Designing a minibinder against RNA polymerase subunit sigma

Our target is a bacterial RNA polymerase subunit sigma, possibly a single domain of it: MRQLKIIKQVTHRENSFLDKYLNKIGKIKLISTEEEVSLARRIHKGDMEARDCLINANLRFVVSVAKQYQNLGLSLADLINEGNFGLIEAAQRFDEKRGFKFISYAVWWIRQAIMQALAENVRIVRFPLNRIYLINKIKKIITELA

Our starting binder is: MERKEELRKEFEELYRELMKEFIKQYAKFRKIAKIVDAYFDNGGGGGDDESFKKLKKALKEYEKQQKVVLTIMRELRKIKKILEALQ

Computed backbone of the complex, before any changes:
């Protein structure tokens, strides 16, 4: 519970808390495949604590994946936030009976979330051509008035 | 000034054309992603070898198309920096 609050704060307070976040998640112990199966069964029964446990055990993996997408327009903090949403989706959808290890399934959802966020950033963040055009237009008018 | 303005217009056109290509390649990427998702939901549930082979093939195509999309994103970012420098 407390660690999920810290994750949400990192998404709103980028660089000031990122190092603290990384340090805290580095201390969370990995879980075995048998523990993953047990948690998945509890999640299917609506156990939100089991979901949080499975998520927390894999937060370090999200960081590892997110680093692969740096320098494409989103900060590492934003990439981690989007990857964490993917991890949450994976935890809610994972079917332990299908024979996949959770991490193999989770990497798919993490990448999907990050790729979607990157693509949305490309579309939403219009290159400020309108702003540059406007500034140049104003400069020309000022020059003509002088 | 006249040379700087001509370069700016050329890079603006390049940016627009590359953005069109990004949209096209990202749409292809989304189609491949849907195929992979379907194999995770349907094909992987049976555990049979044929379904698993199809999933692995789809994941390989996903990674190839992801590379294409990421390459276009990197080039768009380079052109954006050039346009900022020509301001």
């Amino acid at each position: 519970m407390r660690q999920l609050k810290i994750i949400k704060q990192v998404t709103h307070r980028e660089n000031s808390f990122l190092d603290k976040y990384l340090n805290k998640i580095g201390k969370i112990k990995l879980i075995s495949t048998e523990e993953e199966v047990s948690l998945a069964r509890r999640i299917h029964k609506g156990d939100m604590e089991a979901r949080d446990c499975l998520i927390n055990a894999n937060l370090r993996f999200v960081v590892s994946v997110a680093k692969q997408y740096q320098n494409l327009g989103l900060s590492l903090a934003d990439l981690i936030n989007e990857g964490n949403f993917g991890l949450i989706e994976a935890a809610q959808r994972f079917d332990e009976k299908r024979g996949f290890k959770f991490i193999s399934y989770a990497v798919w959802w993490i990448r999907q979330a990050i790729m979607q966020a990157l693509a949305e950033n490309v579309r939403i963040v219009r290159f400020p051509l309108n702003r540059i055009y406007l500034i140049n237009k104003i400069k020309k008018i000022i020059t003509e008035l002088a | 000034m006249e040379r700087k303005e001509e370069l700016r217009k050329e890079f603006e056109e390049l940016y627009r054309e590359l953005m069109k290509e990004f949209i096209k390649q990202y749409a292809k990427f989304r189609k491949i992603a849907k195929i992979v998702d379907a194999y995770f939901d349907n094909g992987g549930g049976g555990g049979d070898d044929e379904s698993f082979k199809k999933l692995k093939k789809a994941l390989k195509e996903y990674e190839k198309q992801q590379k294409v999309v990421l390459t276009i994103m990197r080039e768009l970012r380079k052109i954006k920096k050039i346009l900022e420098a020509l301001q």

Every structure and every effect on binding described here is a computer prediction, not a measurement.

We begin with two replacements in the binder, valine 36 to phenylalanine and aspartate 41 to tyrosine. Val36 rests against the target's Trp108, and Asp41 has a backbone hydrogen bond to the target's Arg98. This candidate underperforms in silico, so the starting design remains the baseline. Phe36 still meets Trp108, but Tyr41 loses the bond and only grazes the target's Arg93. The binder shifts, and its Tyr62 stops hydrogen bonding to the target's Gln112. Either replacement could be responsible.

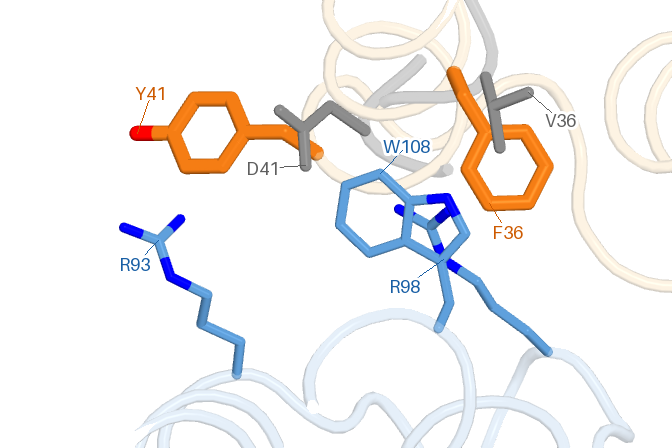
Valine 36 to phenylalanine and aspartate 41 to tyrosine, with old side chains gray, new ones orange, and the target's Arg93, Arg98 and Trp108 blue. Only one of the repeated predictions is pictured each time, with dashes for its possible hydrogen bonds; a bond that most other predictions lack is treated as absent in the text.

Next comes glutamate 84 to leucine, in the second helix, where Glu84 just brushes the target's Phe127. Predicted binding is about the same, and the baseline stays. The pose shifts and Leu84 finds no lasting contact, which suggests that this position contributes little.

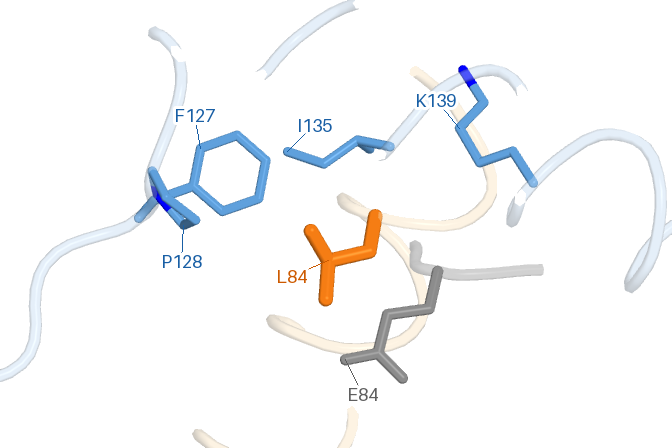
Glutamate 84 to leucine, near the target's Phe127 and Pro128.

Now take methionine 73 to lysine with arginine 77 to asparagine. Met73 lies against the target's Leu118, Ala119 and Val122, while Arg77 touches the target's Leu72 and hydrogen bonds to the backbone of its Asn71. The result is a far poorer predicted binder and is dropped. It cannot be placed on the target with confidence. Burying a charge in a hydrophobic patch is probably costly, though the shorter reach of asparagine may matter too.

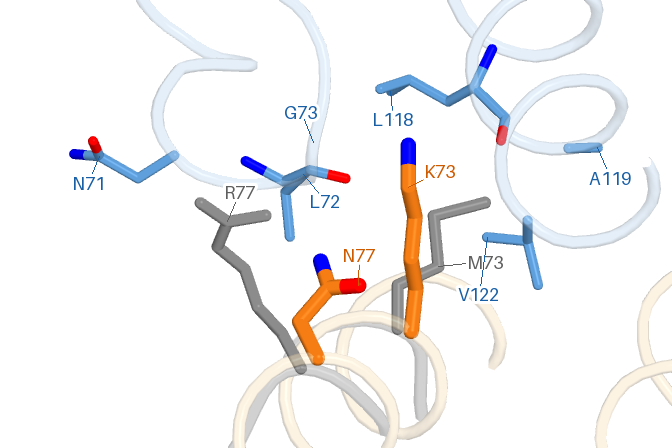
Methionine 73 to lysine and arginine 77 to asparagine, with the target's Asn71, Leu72, Leu118, Ala119 and Val122.

Another candidate combines tyrosine 26 to tryptophan with glycine 44 to tryptophan. Tyr26 sits on the target's Ala119, and Gly44, in the binder's loop, skims the target's Arg98. In silico it comes out roughly level with the baseline, which stands. In a shifted pose, Trp26 covers the target's Met115, Gln116 and Ala119, and Trp44 reaches its Phe100. Touching more of the target, then, need not improve a prediction.

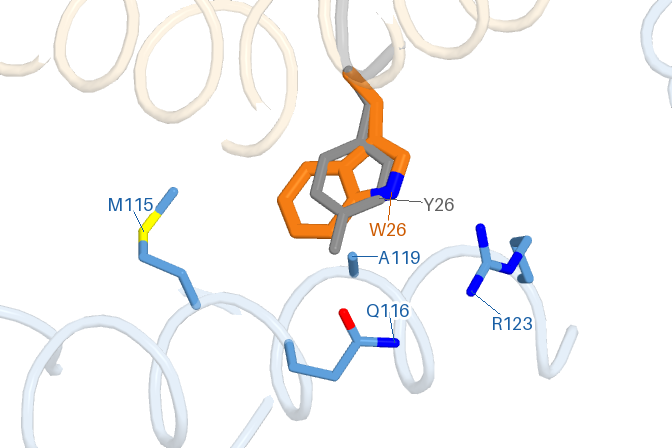
Tyrosine 26 to tryptophan, beside the target's Met115, Gln116 and Ala119.

What about glutamate 12 to alanine? Glu12, in the first helix, has no stable partner on the target. Computed binding hardly changes, and the replacement is not kept. The binder moves and Ala12 lightly touches the target's Leu129, presumably too lightly to matter.

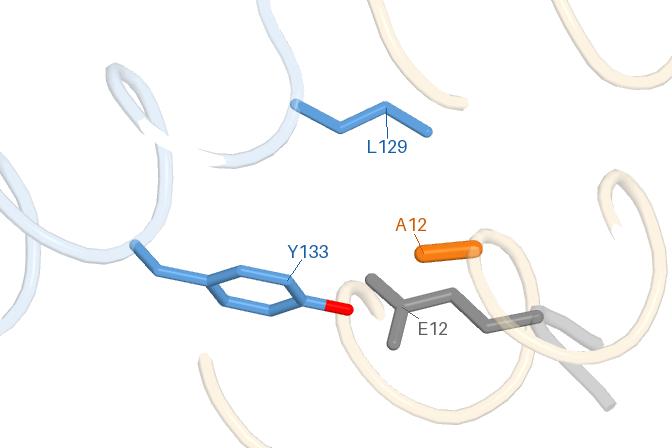
Glutamate 12 to alanine, with the target's Leu129 and Tyr133.

We turn to glycine 44 to lysine with lysine 57 to glutamate. Gly44 has its glancing contact with the target's Arg98, and Lys57 makes no regular contact. This candidate about matches the baseline in silico and does not displace it. Lys44 still only skims Arg98 and Glu57 stays free of the target, so both new charges seem to lie outside the working interface.

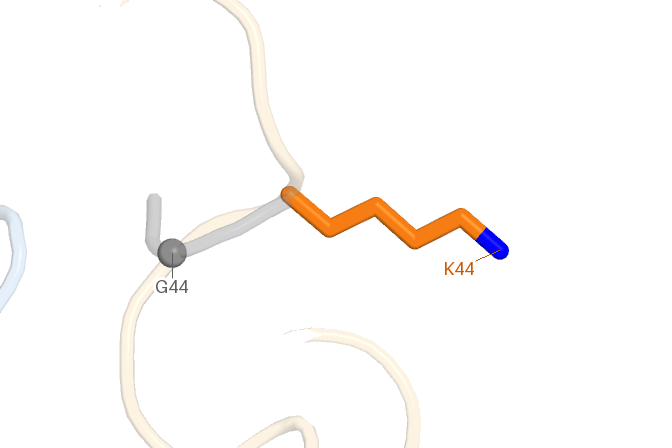
Glycine 44 to lysine, with no target residue close enough to be drawn.

Consider glutamine 66 to isoleucine. Gln66 hydrogen bonds to the target's Tyr69 and leans on both that ring and the target's Met115. The candidate is a poorer predicted binder and is set aside. Ile66 keeps Met115 but loses Tyr69, and the shifted binder gains a hydrogen bond from its Arg30 to the target's Gln112. Isoleucine's side chain cannot hydrogen bond, and the new bond apparently does not make up for losing Tyr69.

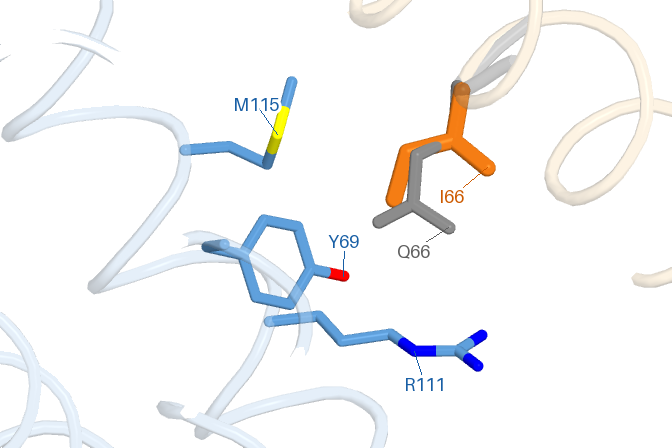
Glutamine 66 to isoleucine, among the target's Tyr69, Arg111 and Met115.

The next pair is glutamate 12 to aspartate and leucine 76 to tyrosine. Glu12 has no settled contact, and Leu76 only just reaches the target's Val122. Together they underperform in silico, and neither is kept. Asp12 remains unengaged, while Tyr76 presses on Val122 and the pose moves. The larger ring may nudge the binder out of its preferred fit, but the contacts give no clear explanation.

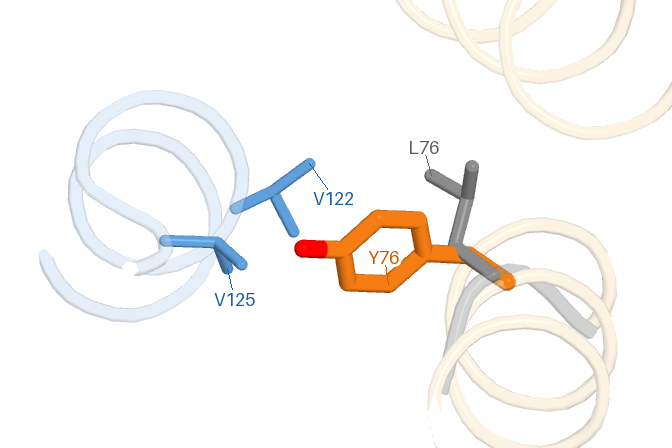
Leucine 76 to tyrosine, next to the target's Val122 and Val125.

Now we have tyrosine 62 to glutamine. Tyr62 lies against the target's Trp108 and Gln112 and hydrogen bonds to the latter. This candidate underperforms in silico by a wide margin, leaving the baseline in place. No reliable pose emerges. Glutamine can still form hydrogen bonds, so the likelier loss is the broad aromatic surface that meets Trp108.

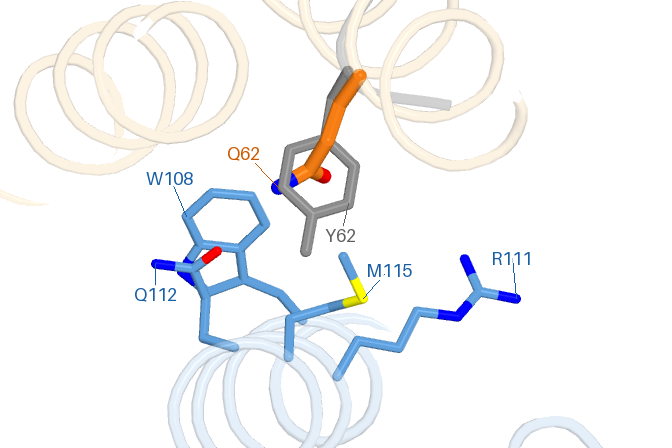
Tyrosine 62 to glutamine, with the target's Trp108, Arg111, Gln112 and Met115.

Then come phenylalanine 22 to arginine and arginine 74 to glutamate. Phe22 covers the target's Ala119 and Val122, and Arg74 rests on its Leu72. We get a much poorer predicted binder, which is discarded. Its position on the target is too uncertain to read contacts from. A charged group probably suits the nonpolar surface under Phe22 badly, although we cannot separate that from the charge reversal at 74.

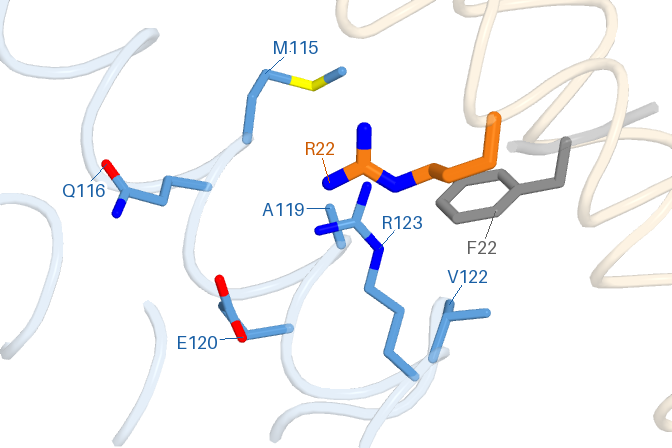
Phenylalanine 22 to arginine, near the target's Ala119, Val122 and Arg123.

Take phenylalanine 40 to isoleucine. Phe40 nestles among the target's Phe100, Tyr105 and Trp108, with a backbone hydrogen bond to its Arg98. In silico the candidate underperforms, so phenylalanine stays. In the shifted pose Ile40 retains the bond and still meets Tyr105 and Trp108, but not Phe100. A smaller, branched side chain seems unable to span this aromatic cluster.

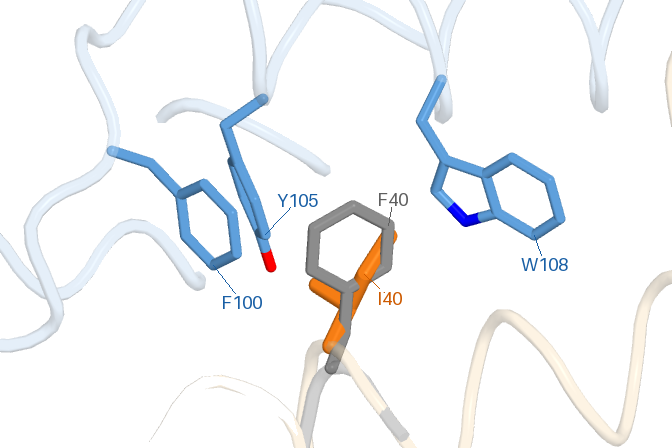
Phenylalanine 40 to isoleucine, among the target's Phe100, Tyr105 and Trp108.

Our next candidate carries glycine 45 to serine and tyrosine 62 to phenylalanine. Gly45, in the loop, grazes the target's Arg98, and Tyr62 engages the target's Trp108 and Gln112. Predicted binding is essentially unchanged, and we keep the baseline. The pose shifts, Ser45 has no lasting contact, and Phe62 holds Trp108 while letting go of Gln112. This suggests that the ring at 62 matters more than the hydroxyl.

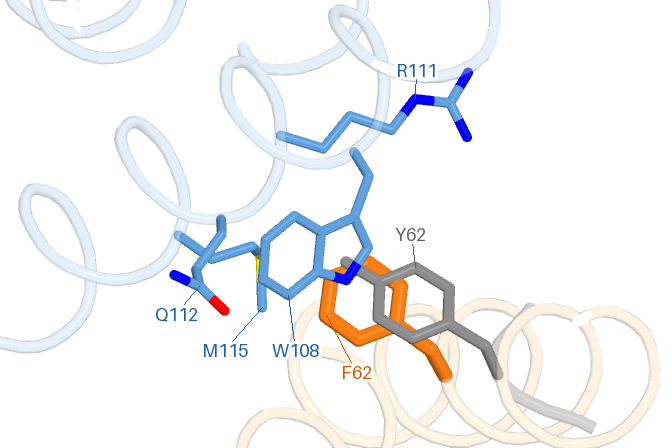
Tyrosine 62 to phenylalanine, beside the target's Trp108 and Gln112.

Now consider glutamine 66 to glutamate with glutamate 75 to methionine. Gln66 touches the target's Tyr69 and Met115, hydrogen bonding to the tyrosine, while Glu75 has no regular partner. The candidate outperforms in silico and becomes the baseline, with both replacements carried forward. The pose shifts, but Glu66 keeps the same contacts and Met75 gains none, so contacts alone do not explain the gain. Glutamate may benefit from the target's positively charged Arg111 nearby, though neither replacement is tested alone.

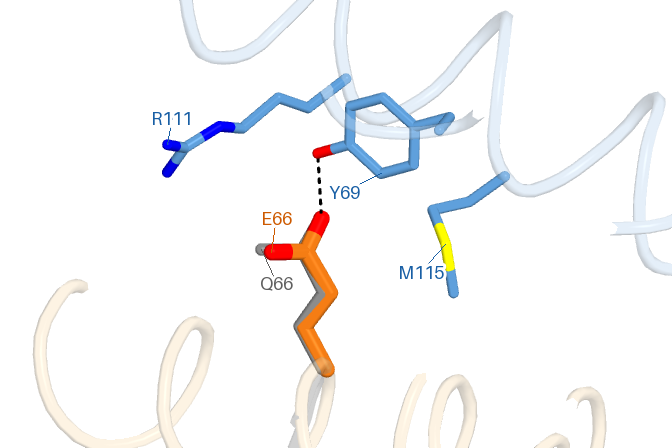
Glutamine 66 to glutamate, with the target's Tyr69, Arg111 and Met115.

From there we go to phenylalanine 29 to leucine. Phe29, in the first helix, sits against the target's Met115. This is a far better predicted binder, and it takes over as the baseline. Leu29 still touches Met115, and the differences appear around it. The binder's Tyr26 now reaches Met115 as its Val69 loses that contact. Meanwhile the target's Trp108 gains a hydrogen bond with the binder's Asp37 and contact with its Leu59. Plausibly, a smaller side chain that is still hydrophobic lets both helices settle more snugly.

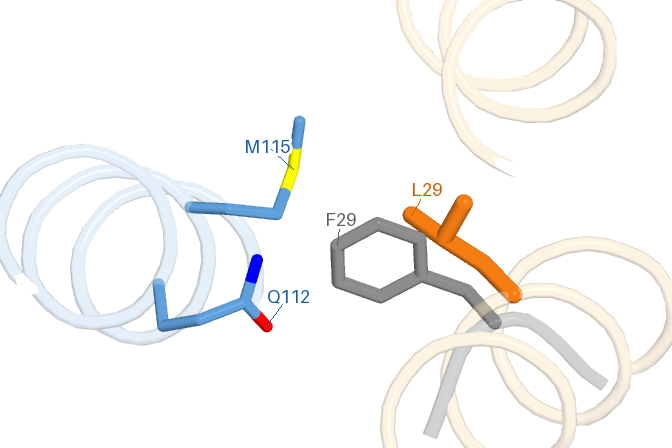
Phenylalanine 29 to leucine, next to the target's Gln112 and Met115.

Next are glutamate 21 to valine and phenylalanine 40 to leucine. Glu21 has no stable contact, while Phe40 occupies the target's aromatic cluster and has its backbone bond to the target's Arg98. Against the new baseline, the pair underperforms in silico and is left behind. Val21 stays unengaged. Leu40 touches the target's Phe100, Tyr105 and Trp108, but the pose moves and the bond is gone. As with isoleucine, an aliphatic side chain seems an imperfect substitute for the ring, though Val21 may contribute.

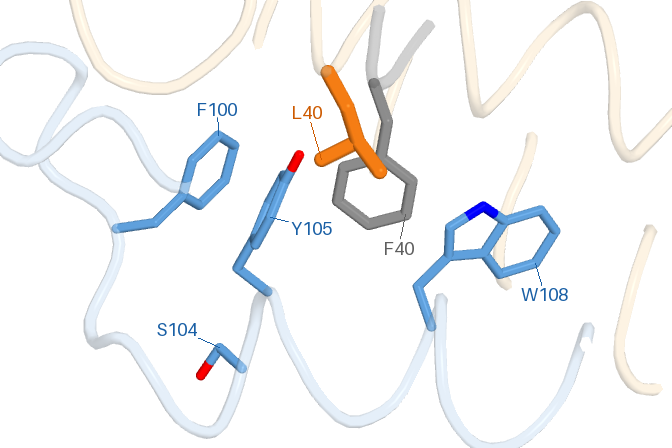
Phenylalanine 40 to leucine, with the target's Phe100, Ser104, Tyr105 and Trp108.

What about glutamate 13 to leucine with arginine 16 to glutamate? Glu13 makes no lasting contact, and Arg16 brushes the target's Leu129 and Arg131. Modelled binding stays about level, and the baseline holds. Neither new residue engages the target. As the binder shifts, its Glu12 loses a contact that the baseline makes with Leu129, and its Lys80 leaves the target's Phe127. These outlying contacts appear to count for little.

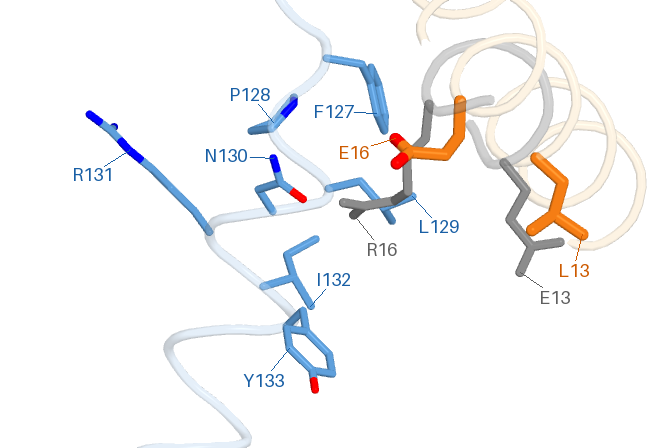
Glutamate 13 to leucine and arginine 16 to glutamate, near the target's Phe127, Leu129 and Arg131.

We turn to asparagine 42 to tyrosine with tyrosine 62 to leucine. Asn42 skims the target's Arg98, and Tyr62 lies on the target's Trp108 while bonding to its Gln112. The candidate is a far poorer predicted binder and is not adopted. Tyr42 finds no stable partner, and Leu62 keeps only Trp108. The binder's Tyr26 and Leu29 come off the target's Met115 as its Val69 returns there, and its Glu12 leaves the target's Leu129. Given the other replacements at 62, the missing ring is the likely cause, although Tyr42 cannot be excluded.

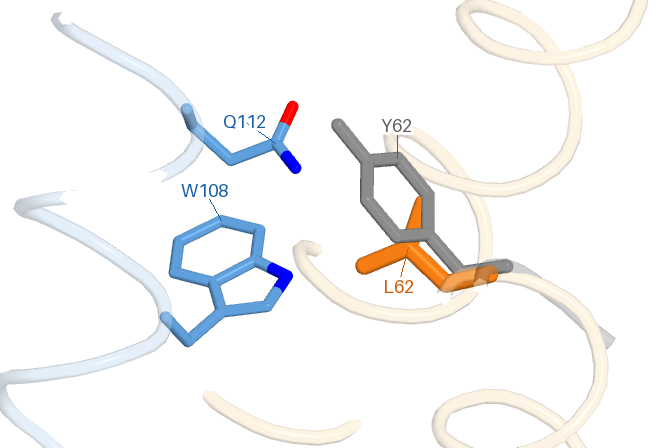
Tyrosine 62 to leucine, beside the target's Trp108 and Gln112.

The best design overall therefore carries phenylalanine 29 to leucine, glutamine 66 to glutamate and glutamate 75 to methionine. It far outperforms the starting design in silico, and its interface is predicted with confidence.

Its sequence is: MERKEELRKEFEELYRELMKEFIKQYAKLRKIAKIVDAYFDNGGGGGDDESFKKLKKALKEYEKQEKVVLTIMRMLRKIKKILEALQ

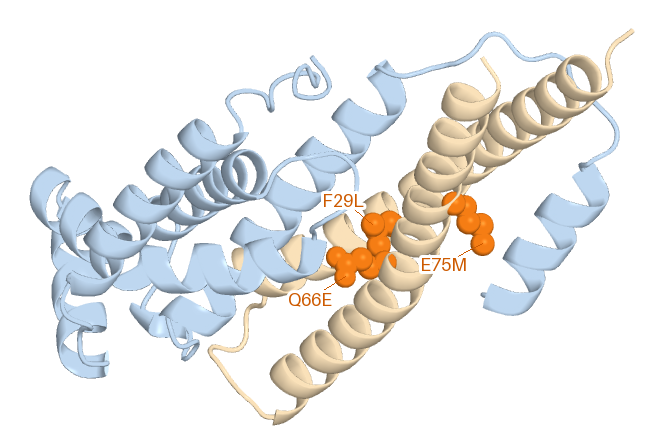
The whole final complex, with the target pale blue, the binder pale orange, and the side chains that differ from the start as orange spheres.

So what does this target want? The predictions favor aromatic rings at binder positions 40 and 62: phenylalanine at 40 for the target's Phe100, Tyr105 and Trp108, and tyrosine or phenylalanine at 62 against Trp108. They favor leucine over phenylalanine at 29, beside the target's Met115. At 66 they favor a side chain that can hydrogen bond to the target's Tyr69, and in the final design Glu66 also forms a salt bridge with the target's Arg111. Paired replacements suggest keeping the binder's Phe22 and Met73 hydrophobic over the target's Leu118, Ala119 and Val122, and keeping its Arg74 and Arg77 by the target's Leu72.

The same predictions argue against putting charges on that hydrophobic patch, removing the ring at 40 or 62, or making 66 nonpolar. They show little return from replacements in the binder's loop or from bulk added at the edges, and favor a close fit around the target's Trp108 and Met115.